# Mutating a helical minibinder against TsaE

Target, the tRNA threonylcarbamoyladenosine biosynthesis protein TsaE from Bacillota: MVRVISRSPAQTQALGRWLGERLQPGDFVALVGDLGTGKTALSTGILAGLGVSRSGGSPTFTLLWEYEGRIPVFHWDVYRLEDAAELEDLGFEEYFFSDHGVNLVEWADRVRPLWPDEVLEISLSYGSGEQERVLELTGTARYRPLLEELAHAGFGL

Starting minibinder, 87 residues: SERERLREERRELLDRFIESLDENERKLFARILREARFAGNPEEFAEAVEELSEEYAELMERVKEKFRELGIDLDDPEDYEKLIYLF

Backbone model:
Amino acid sequence: MVRVISRSPAQTQALGRWLGERLQPGDFVALVGDLGTGKTALSTGILAGLGVSRSGGSPTFTLLWEYEGRIPVFHWDVYRLEDAAELEDLGFEEYFFSDHGVNLVEWADRVRPLWPDEVLEISLSYGSGEQERVLELTGTARYRPLLEELAHAGFGL
Amino acid sequence: SERERLREERRELLDRFIESLDENERKLFARILREARFAGNPEEFAEAVEELSEEYAELMERVKEKFRELGIDLDDPEDYEKLIYLF
């Protein structure tokens, strides 16, 4: 586990960009945290690091957007998931278990039983200051090299 | 503690905001957040807000008013960071 303390939206976006530049095909990134903890700021950075542009992106349904960055990106927001059938209608398994694209899932704890075996989980919570946020990054074995690199990158020290 | 209580009040306020949106307003809300992510800065987001206002007309005006009740003015570029840090 790596713990990062962000003191501004800009720092949260910078961490996101650093991560996005290093994501690989088949990665699954699970964002977890309450409203107000900066998930959108983090995902803004991640999408920038993946090189996502508006030219290729369009919504597939209300909860999934597909983009083309330097690799395919499957961006999920499951906050308002009302019926598991909606996921089945989308064929979520083709996306979640993809080995060619990246899944970025906001509110991922709502669908935790459906996660693949290898996950990078990022938990966001409030810190002590008004703009301060605590990001706790936990990864399965696949993500150990990335997390070791992050630990030496000097974020939140 | 007082800080913990204020955070819980904020979470409840944001939950009520989202619950107040009908189905079409929720879809537009989700679109607004995606545009904010792509924009990456206030000036690009302001352009996206103008485009959404043209595309959705009266629906966008209703959503903007609900954001103002939350303290976020989508027509004010300075509120961009507030938006992305709250959601």
């Amino acid at each position: 586990m790596v713990r990062v303390i962000s003191r501004s939206p800009a720092q949260t976006q910078a961490l996101g960009r650093w991560l996005g530049e290093r994501l690989q095909p088949g990665d699954f990134v699970a964002l977890v945290g309450d409203l107000g903890t900066g998930k959108t700021a983090l995902s803004t950075g991640i999408l920038a690091g993946l090189g996502v542009s508006r030219s290729g992106g369009s919504p597939t349904f209300t909860l999934l957007w597909e983009y083309e960055g330097r690799i395919p990106v499957f961006h999920w927001d499951v906050y308002r998931l009302e019926d598991a059938a909606e996921l089945e209608d989308l064929g979520f398994e083709e996306y979640f278990f993809s080995d060619h694209g990246v899944n970025l899932v906001e509110w991922a704890d709502r669908v935790r039983p459906l996660w693949p075996d290898e996950v990078l989980e990022i938990s966001l919570s409030y810190g002590s200051g008004e703009q301060e946020r605590v990001l706790e990054l936990t990864g399965t074995a696949r993500y150990r090299p990335l997390l070791e690199e992050l630990a030496h990158a000097g974020f939140g020290l | 503690s007082e800080r913990e209580r204020l955070r819980e009040e904020r979470r409840e306020l944001l939950d009520r905001f989202i619950e107040s949106l009908d189905e079409n307003e929720r879809k537009l809300f989700a679109r607004i957040l995606r545009e904010a992510r792509f924009a990456g800065n206030p000036e690009e987001f302001a352009e996206a807000v103008e485009e959404l206002s043209e595309e959705y007309a009266e629906l966008m005006e209703r959503v903007k008013e609900k954001f103002r009740e939350l303290g976020i003015d989508l027509d004010d570029p300075e509120d961009y960071e507030k938006l992305i840090y709250l959601f």

The site on TsaE includes the glycine-rich loop D34–G38, the helix that follows it, and neighbouring loops and strands with both charged and nonpolar side chains. All structures and outcomes here are computed predictions, plausible but untested by experiment. Each round mutates the best design so far, and mutations are carried forward only where stated.

## Round 1: R31I, R37I and Y85F

Two arginines in binder helix 2 become isoleucines, and Y85 in helix 5 loses its hydroxyl. Their original contacts are unknown, because the starting design cannot be placed reliably on TsaE. Predicted binding is about the same. The variant's placement is also uncertain, leaving no contacts to interpret.

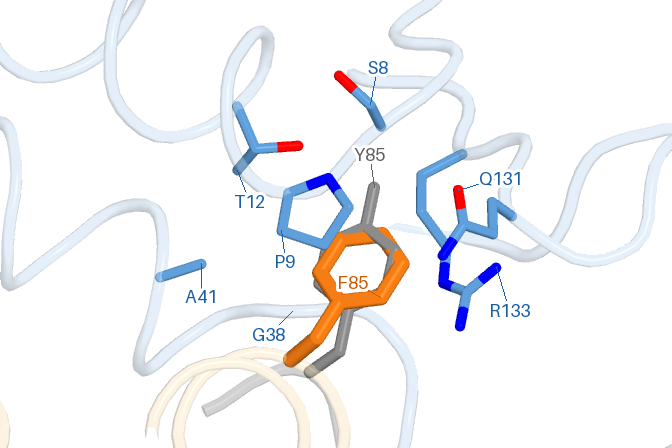
Y85F near target P9, G38, Q131 and R133, with the old side chain gray, the new one orange and target residues blue. The close-ups each come from a single predicted structure, whose polar contacts are dashed; the text follows the consensus of the predictions, so the two can differ.

## Round 2: E35N and A48M

A neutral amide replaces E35 in binder helix 2, and methionine enlarges A48 in helix 3; neither old residue has a known partner. The variant is expected to be a weaker binder. It still lacks a dependable position on the target, so the cause is unclear.

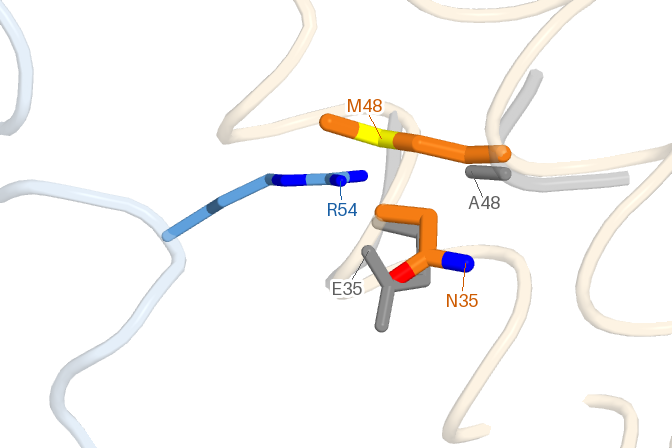
A48M and E35N with target R54.

## Round 3: F29T, E35F and Y85R

The binder loses aromatic rings at positions 29 and 85 and gains one at 35, all sites without assigned contacts. Predicted binding is weaker. No trustworthy complex emerges, and the effects of the three mutations cannot be separated.

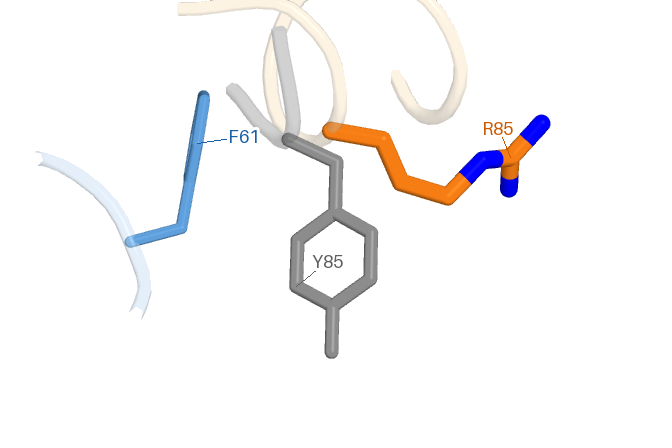
Y85R near target F61, with the old binder laid onto the new pose.

## Round 4: K27D and Y85W

K27D reverses a charge in binder helix 2, and Y85W enlarges a ring in helix 5, again with the old contacts unknown. The modelled interface improves, and both mutations are carried forward.

The binder now has a defined position. Its W85 rests against target S8, P9, G38 and R133, hydrogen-bonds to Q131, and pairs its backbone with that of G38. Binder D27 has no consistent partner. The broad indole ring probably helps anchor the complex, although this round does not isolate either mutation.

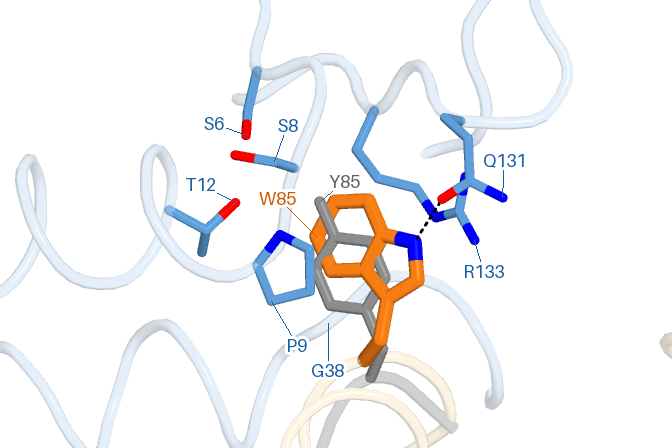
Y85W among target S8, P9, G38, Q131 and R133.

## Round 5: F87W

The binder's terminal residue F87, whose backbone hydrogen-bonds to target T40, becomes tryptophan. Predicted binding is essentially unchanged.

W87 lies against target L35, D77, Y79 and W107, hydrogen-bonding to D77 and, through its backbone, to K39. Binder D27 gains a salt bridge with target R80, while binder W85 loses its backbone bond to target G38. The gains and losses may cancel.

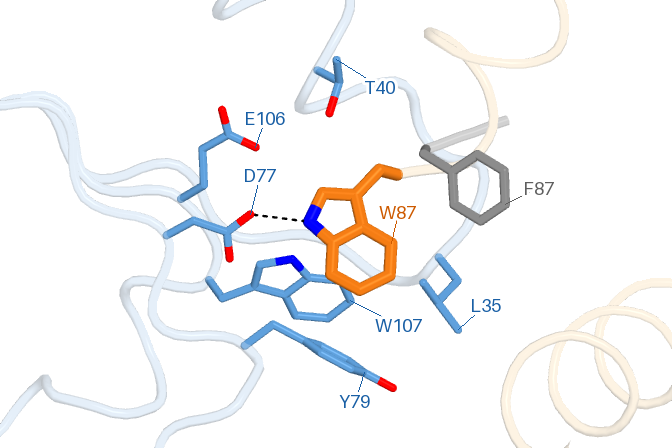
F87W with target L35, T40, D77, Y79 and W107.

## Round 6: R37W and F38N

Tryptophan replaces binder R37, which forms a salt bridge with target E106, hydrogen-bonds to S43 and contacts L47 and H75. Asparagine replaces binder F38, which covers target V52, S53, R54 and Y67. The modelled interface deteriorates.

The binder can no longer be placed with confidence. Losing the positive charge, crowding position 37 or stripping nonpolar surface from position 38 could each contribute.

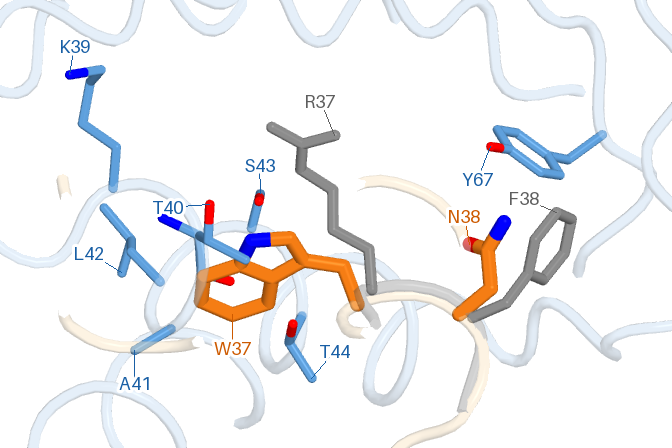
R37W and F38N laid onto the earlier design's pose, near target T40, S43, T44 and Y67.

## Round 7: L33K, G40N and F87H

Polar side chains replace three binder residues: L33, which has no consistent target contact; G40, which grazes target Q13 and T44; and F87, whose backbone bonds to target T40. Predicted binding is far weaker.

The complex becomes uncertain, so contacts offer no explanation. Lysine might disturb the binder's own packing, or its loop might need glycine's flexibility, but the histidine could also be responsible.

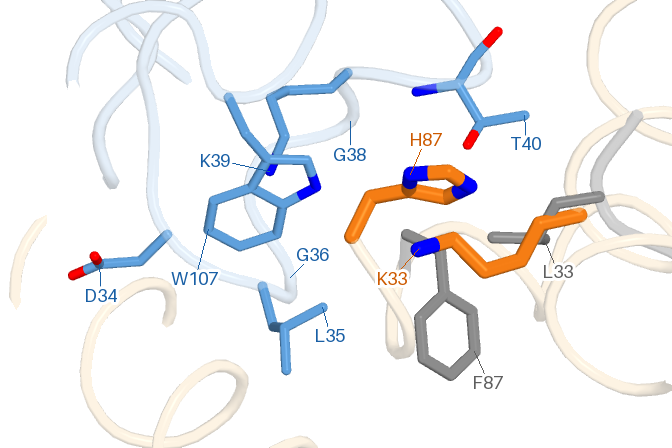
F87H and L33K laid onto the earlier design's pose, near target L35, G36, K39 and T40.

## Round 8: R37K

Binder R37, in contact with target S43, L47, H75 and E106, becomes lysine. The result is expected to be a stronger binder and becomes the best design so far.

K37 keeps the salt bridge with target E106 and lies along T40 and S43. Its compact amine may fit this space more easily than arginine's broad guanidinium group while supplying the same charge.

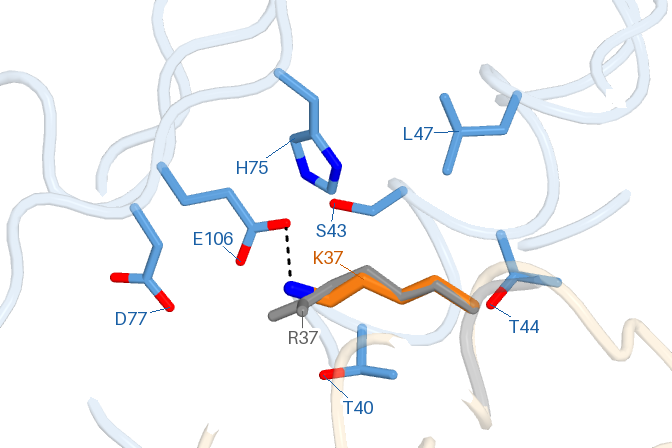
R37K among target T40, S43, L47, H75 and E106.

## Round 9: E35D

Binder E35, which forms a salt bridge with target R54, is shortened by one methylene group. The modelled interface fares about as well as before.

D35 only brushes target R54, while binder F38 gains contact with target L47. A nearby negative charge may suffice, or the added packing may compensate for the lost bridge.

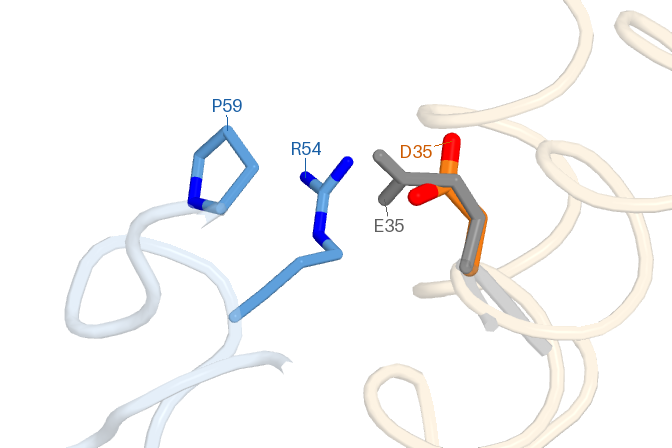
E35D with target R54 and P59.

## Round 10: L14I and F87V

Beta-branched residues replace binder L14, in helix 1, and F87. Both old side chains touch target L35, and the F87 backbone bonds to target T40. Predicted binding weakens.

Those contacts survive, and V87 also presses against target T40, but binder W85 loses its backbone bond to target G38. That bond also disappears in round 5 without a net cost, so the contacts do not fully explain the decline.

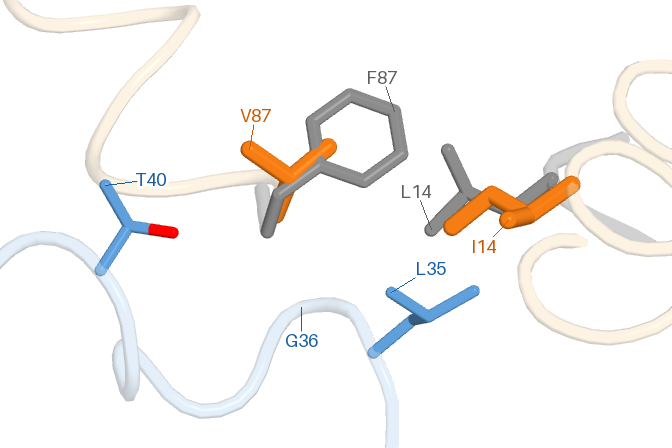
F87V and L14I with target L35, G36 and T40.

## Round 11: E35I

Nonpolar isoleucine replaces binder E35, a salt-bridge partner of target R54. This variant is expected to be a weaker binder.

I35 makes no lasting target contact. Binder E51 also loses its bridge to target R54, and binder F38 leaves target S53, although binder W85 gains target A41. Since aspartate is tolerated here, the missing negative charge is a likely cause.

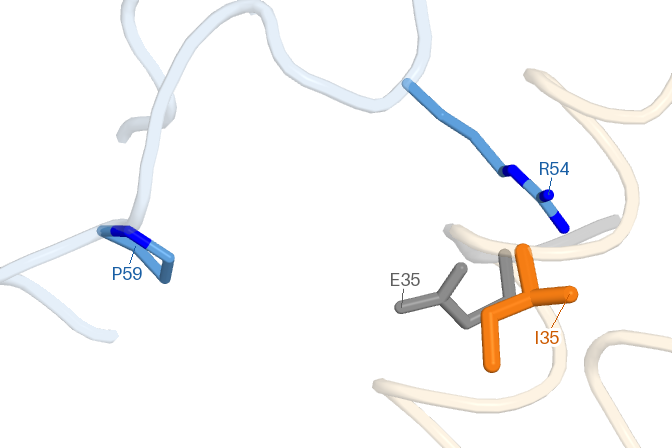
E35I with target R54 and P59.

## Round 12: W85L

Leucine replaces binder W85, which spans target S8, P9, G38 and R133 and hydrogen-bonds to Q131. The modelled interface deteriorates sharply.

L85 still reaches target P9 and R133 and keeps the backbone bond to G38, but loses the packing against S8 and G38 and the bond to Q131. A new contact between binder R11 and target D34 does not compensate. This surface appears to favor tryptophan's breadth and hydrogen-bond donor, both of which leucine lacks.

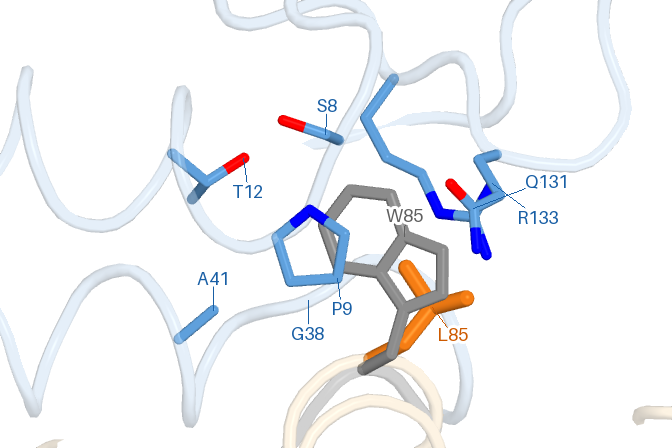
W85L among target S8, P9, G38, Q131 and R133.

## Round 13: K37P and W85Y

Binder K37, paired with target E106, becomes proline, and binder W85, seated by target P9 and Q131, reverts to tyrosine. Predicted binding is much weaker.

No reliable arrangement remains. Proline removes the charge and may distort helix 2, while tyrosine offers a smaller ring; either or both could account for the loss.

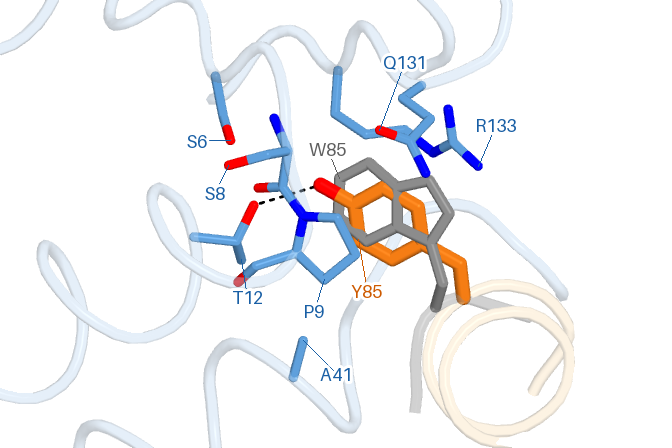
W85Y near target S8, P9, Q131 and R133.

## Round 14: A36N

Binder A36, in helix 2, makes only glancing contact with target T44 and becomes asparagine. The variant is expected to be a far weaker binder.

Its placement on TsaE becomes uncertain. So faint an original contact does not explain this, but a larger polar group may not fit within the binder or at its interface.

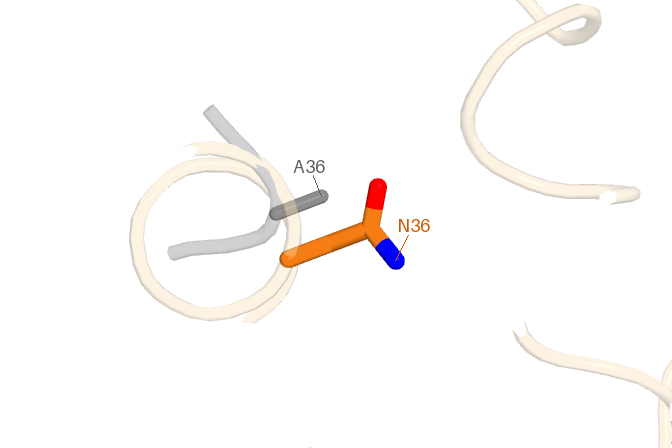
A36N, with no target residue close enough to be drawn.

## Round 15: R31M and Y80I

Methionine replaces binder R31, which has no regular target partner, and isoleucine replaces binder Y80, which skims target Q13 and T44. The modelled interface deteriorates.

Neither new residue engages the target steadily, yet contacts shift elsewhere. Binder K37 trades target S43 for L47, binder I84 leaves target P9, and binder W85 gains target A41 but loses its backbone bond to G38. The effect may be indirect, through altered seating of the helices.

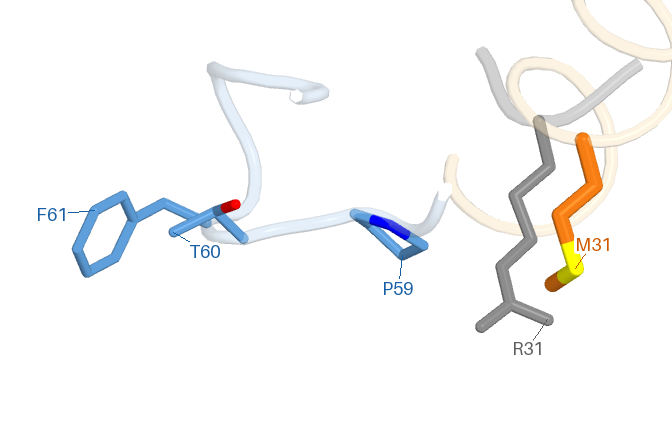
R31M near target P59, T60 and F61.

## Round 16: F38I

Isoleucine replaces binder F38, whose ring lies against target V52, S53, R54 and Y67. Predicted binding is far stronger, and the mutation is kept.

I38 retains contact with target V52, R54 and Y67, while E44 and E47 in binder helix 3 gain salt bridges to target R54. The smaller side chain plausibly preserves nonpolar packing while letting that arginine approach the acidic helix.

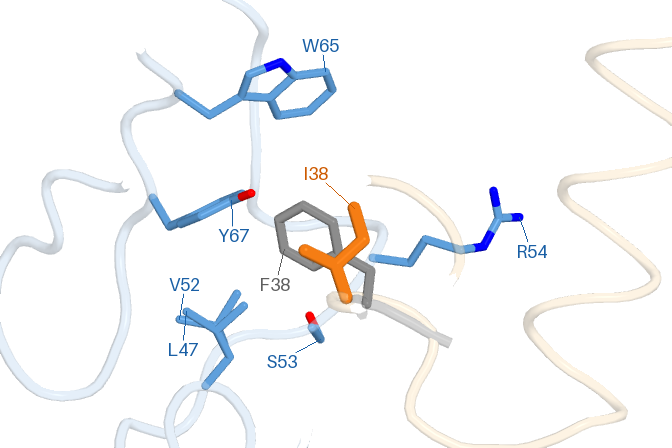
F38I among target V52, S53, R54 and Y67.

## Round 17: D15K, I18M and R34A

In binder helix 1, D15 becomes lysine and I18 becomes methionine; both originally graze target L35, and I18 also grazes target Y79. Alanine replaces binder R34, which contacts target W65 and hydrogen-bonds to the T62 backbone. The modelled interface improves, and all three mutations are carried forward.

Binder M18 now rests firmly on target Y79, while K15 remains marginal. Binder A34 keeps contact with target W65 but gives up the hydrogen bond. Flexible methionine may fit the tyrosine ring better, and alanine may relieve crowding, but their contributions cannot be separated.

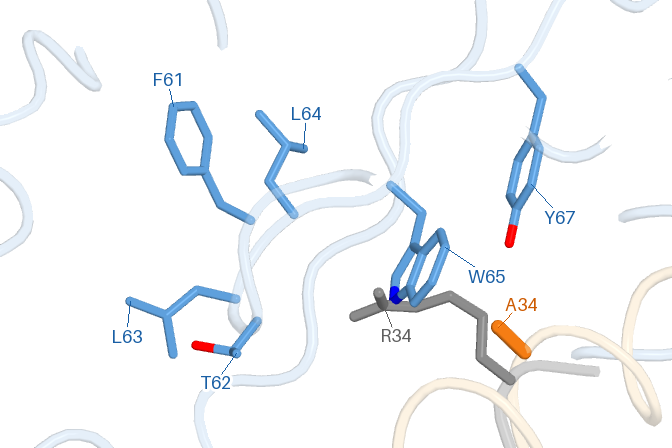
R34A near target T62, W65 and Y67.

## Round 18: L86V

Binder L86, whose backbone hydrogen-bonds to that of target G36, becomes valine. Predicted binding holds about level, so leucine stays. V86 makes the same bond, presumably because a main-chain interaction can tolerate this modest side-chain change.

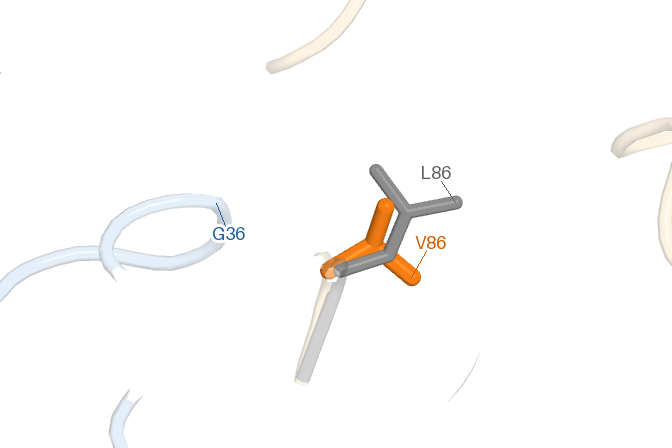
L86V with target G36.

## The final design and what TsaE favors

The best design overall comes from round 17 and carries D15K, I18M, K27D, R34A, R37K, F38I and Y85W. Its complex is modelled with confidence, and its predicted binding is far stronger than that of the starting design.

Final sequence: SERERLREERRELLKRFMESLDENERDLFARILAEAKIAGNPEEFAEAVEELSEEYAELMERVKEKFRELGIDLDDPEDYEKLIWLF

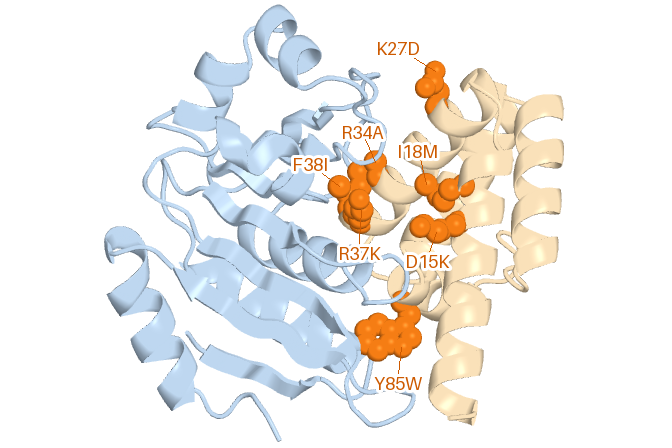
The final complex, with the target pale blue, the binder pale orange and side chains that differ from the start as orange spheres.

The predictions favor tryptophan at binder position 85, covering the surface around target P9 and R133 and hydrogen-bonding to Q131. Beside it, the backbones of binder residues 84, 86 and 87 bond to target A41, G36 and T40, respectively. In binder helix 2, they favor lysine at 37 to pair with target E106, and compact, nonpolar isoleucine at 38 against target V52 and Y67. Acidic side chains at binder positions 35, 44 and 51 complement target R54, while nonpolar binder L14 and M18 cover target L35 and Y79.

The predictions argue against leucine at binder position 85, a nonpolar replacement for the acid at 35, and asparagine in place of the small alanine at 36. Tryptophan or proline at 37, asparagine at 38, and histidine or valine at 87 also deserve caution, although each accompanies weaker predicted binding only in combination with other mutations.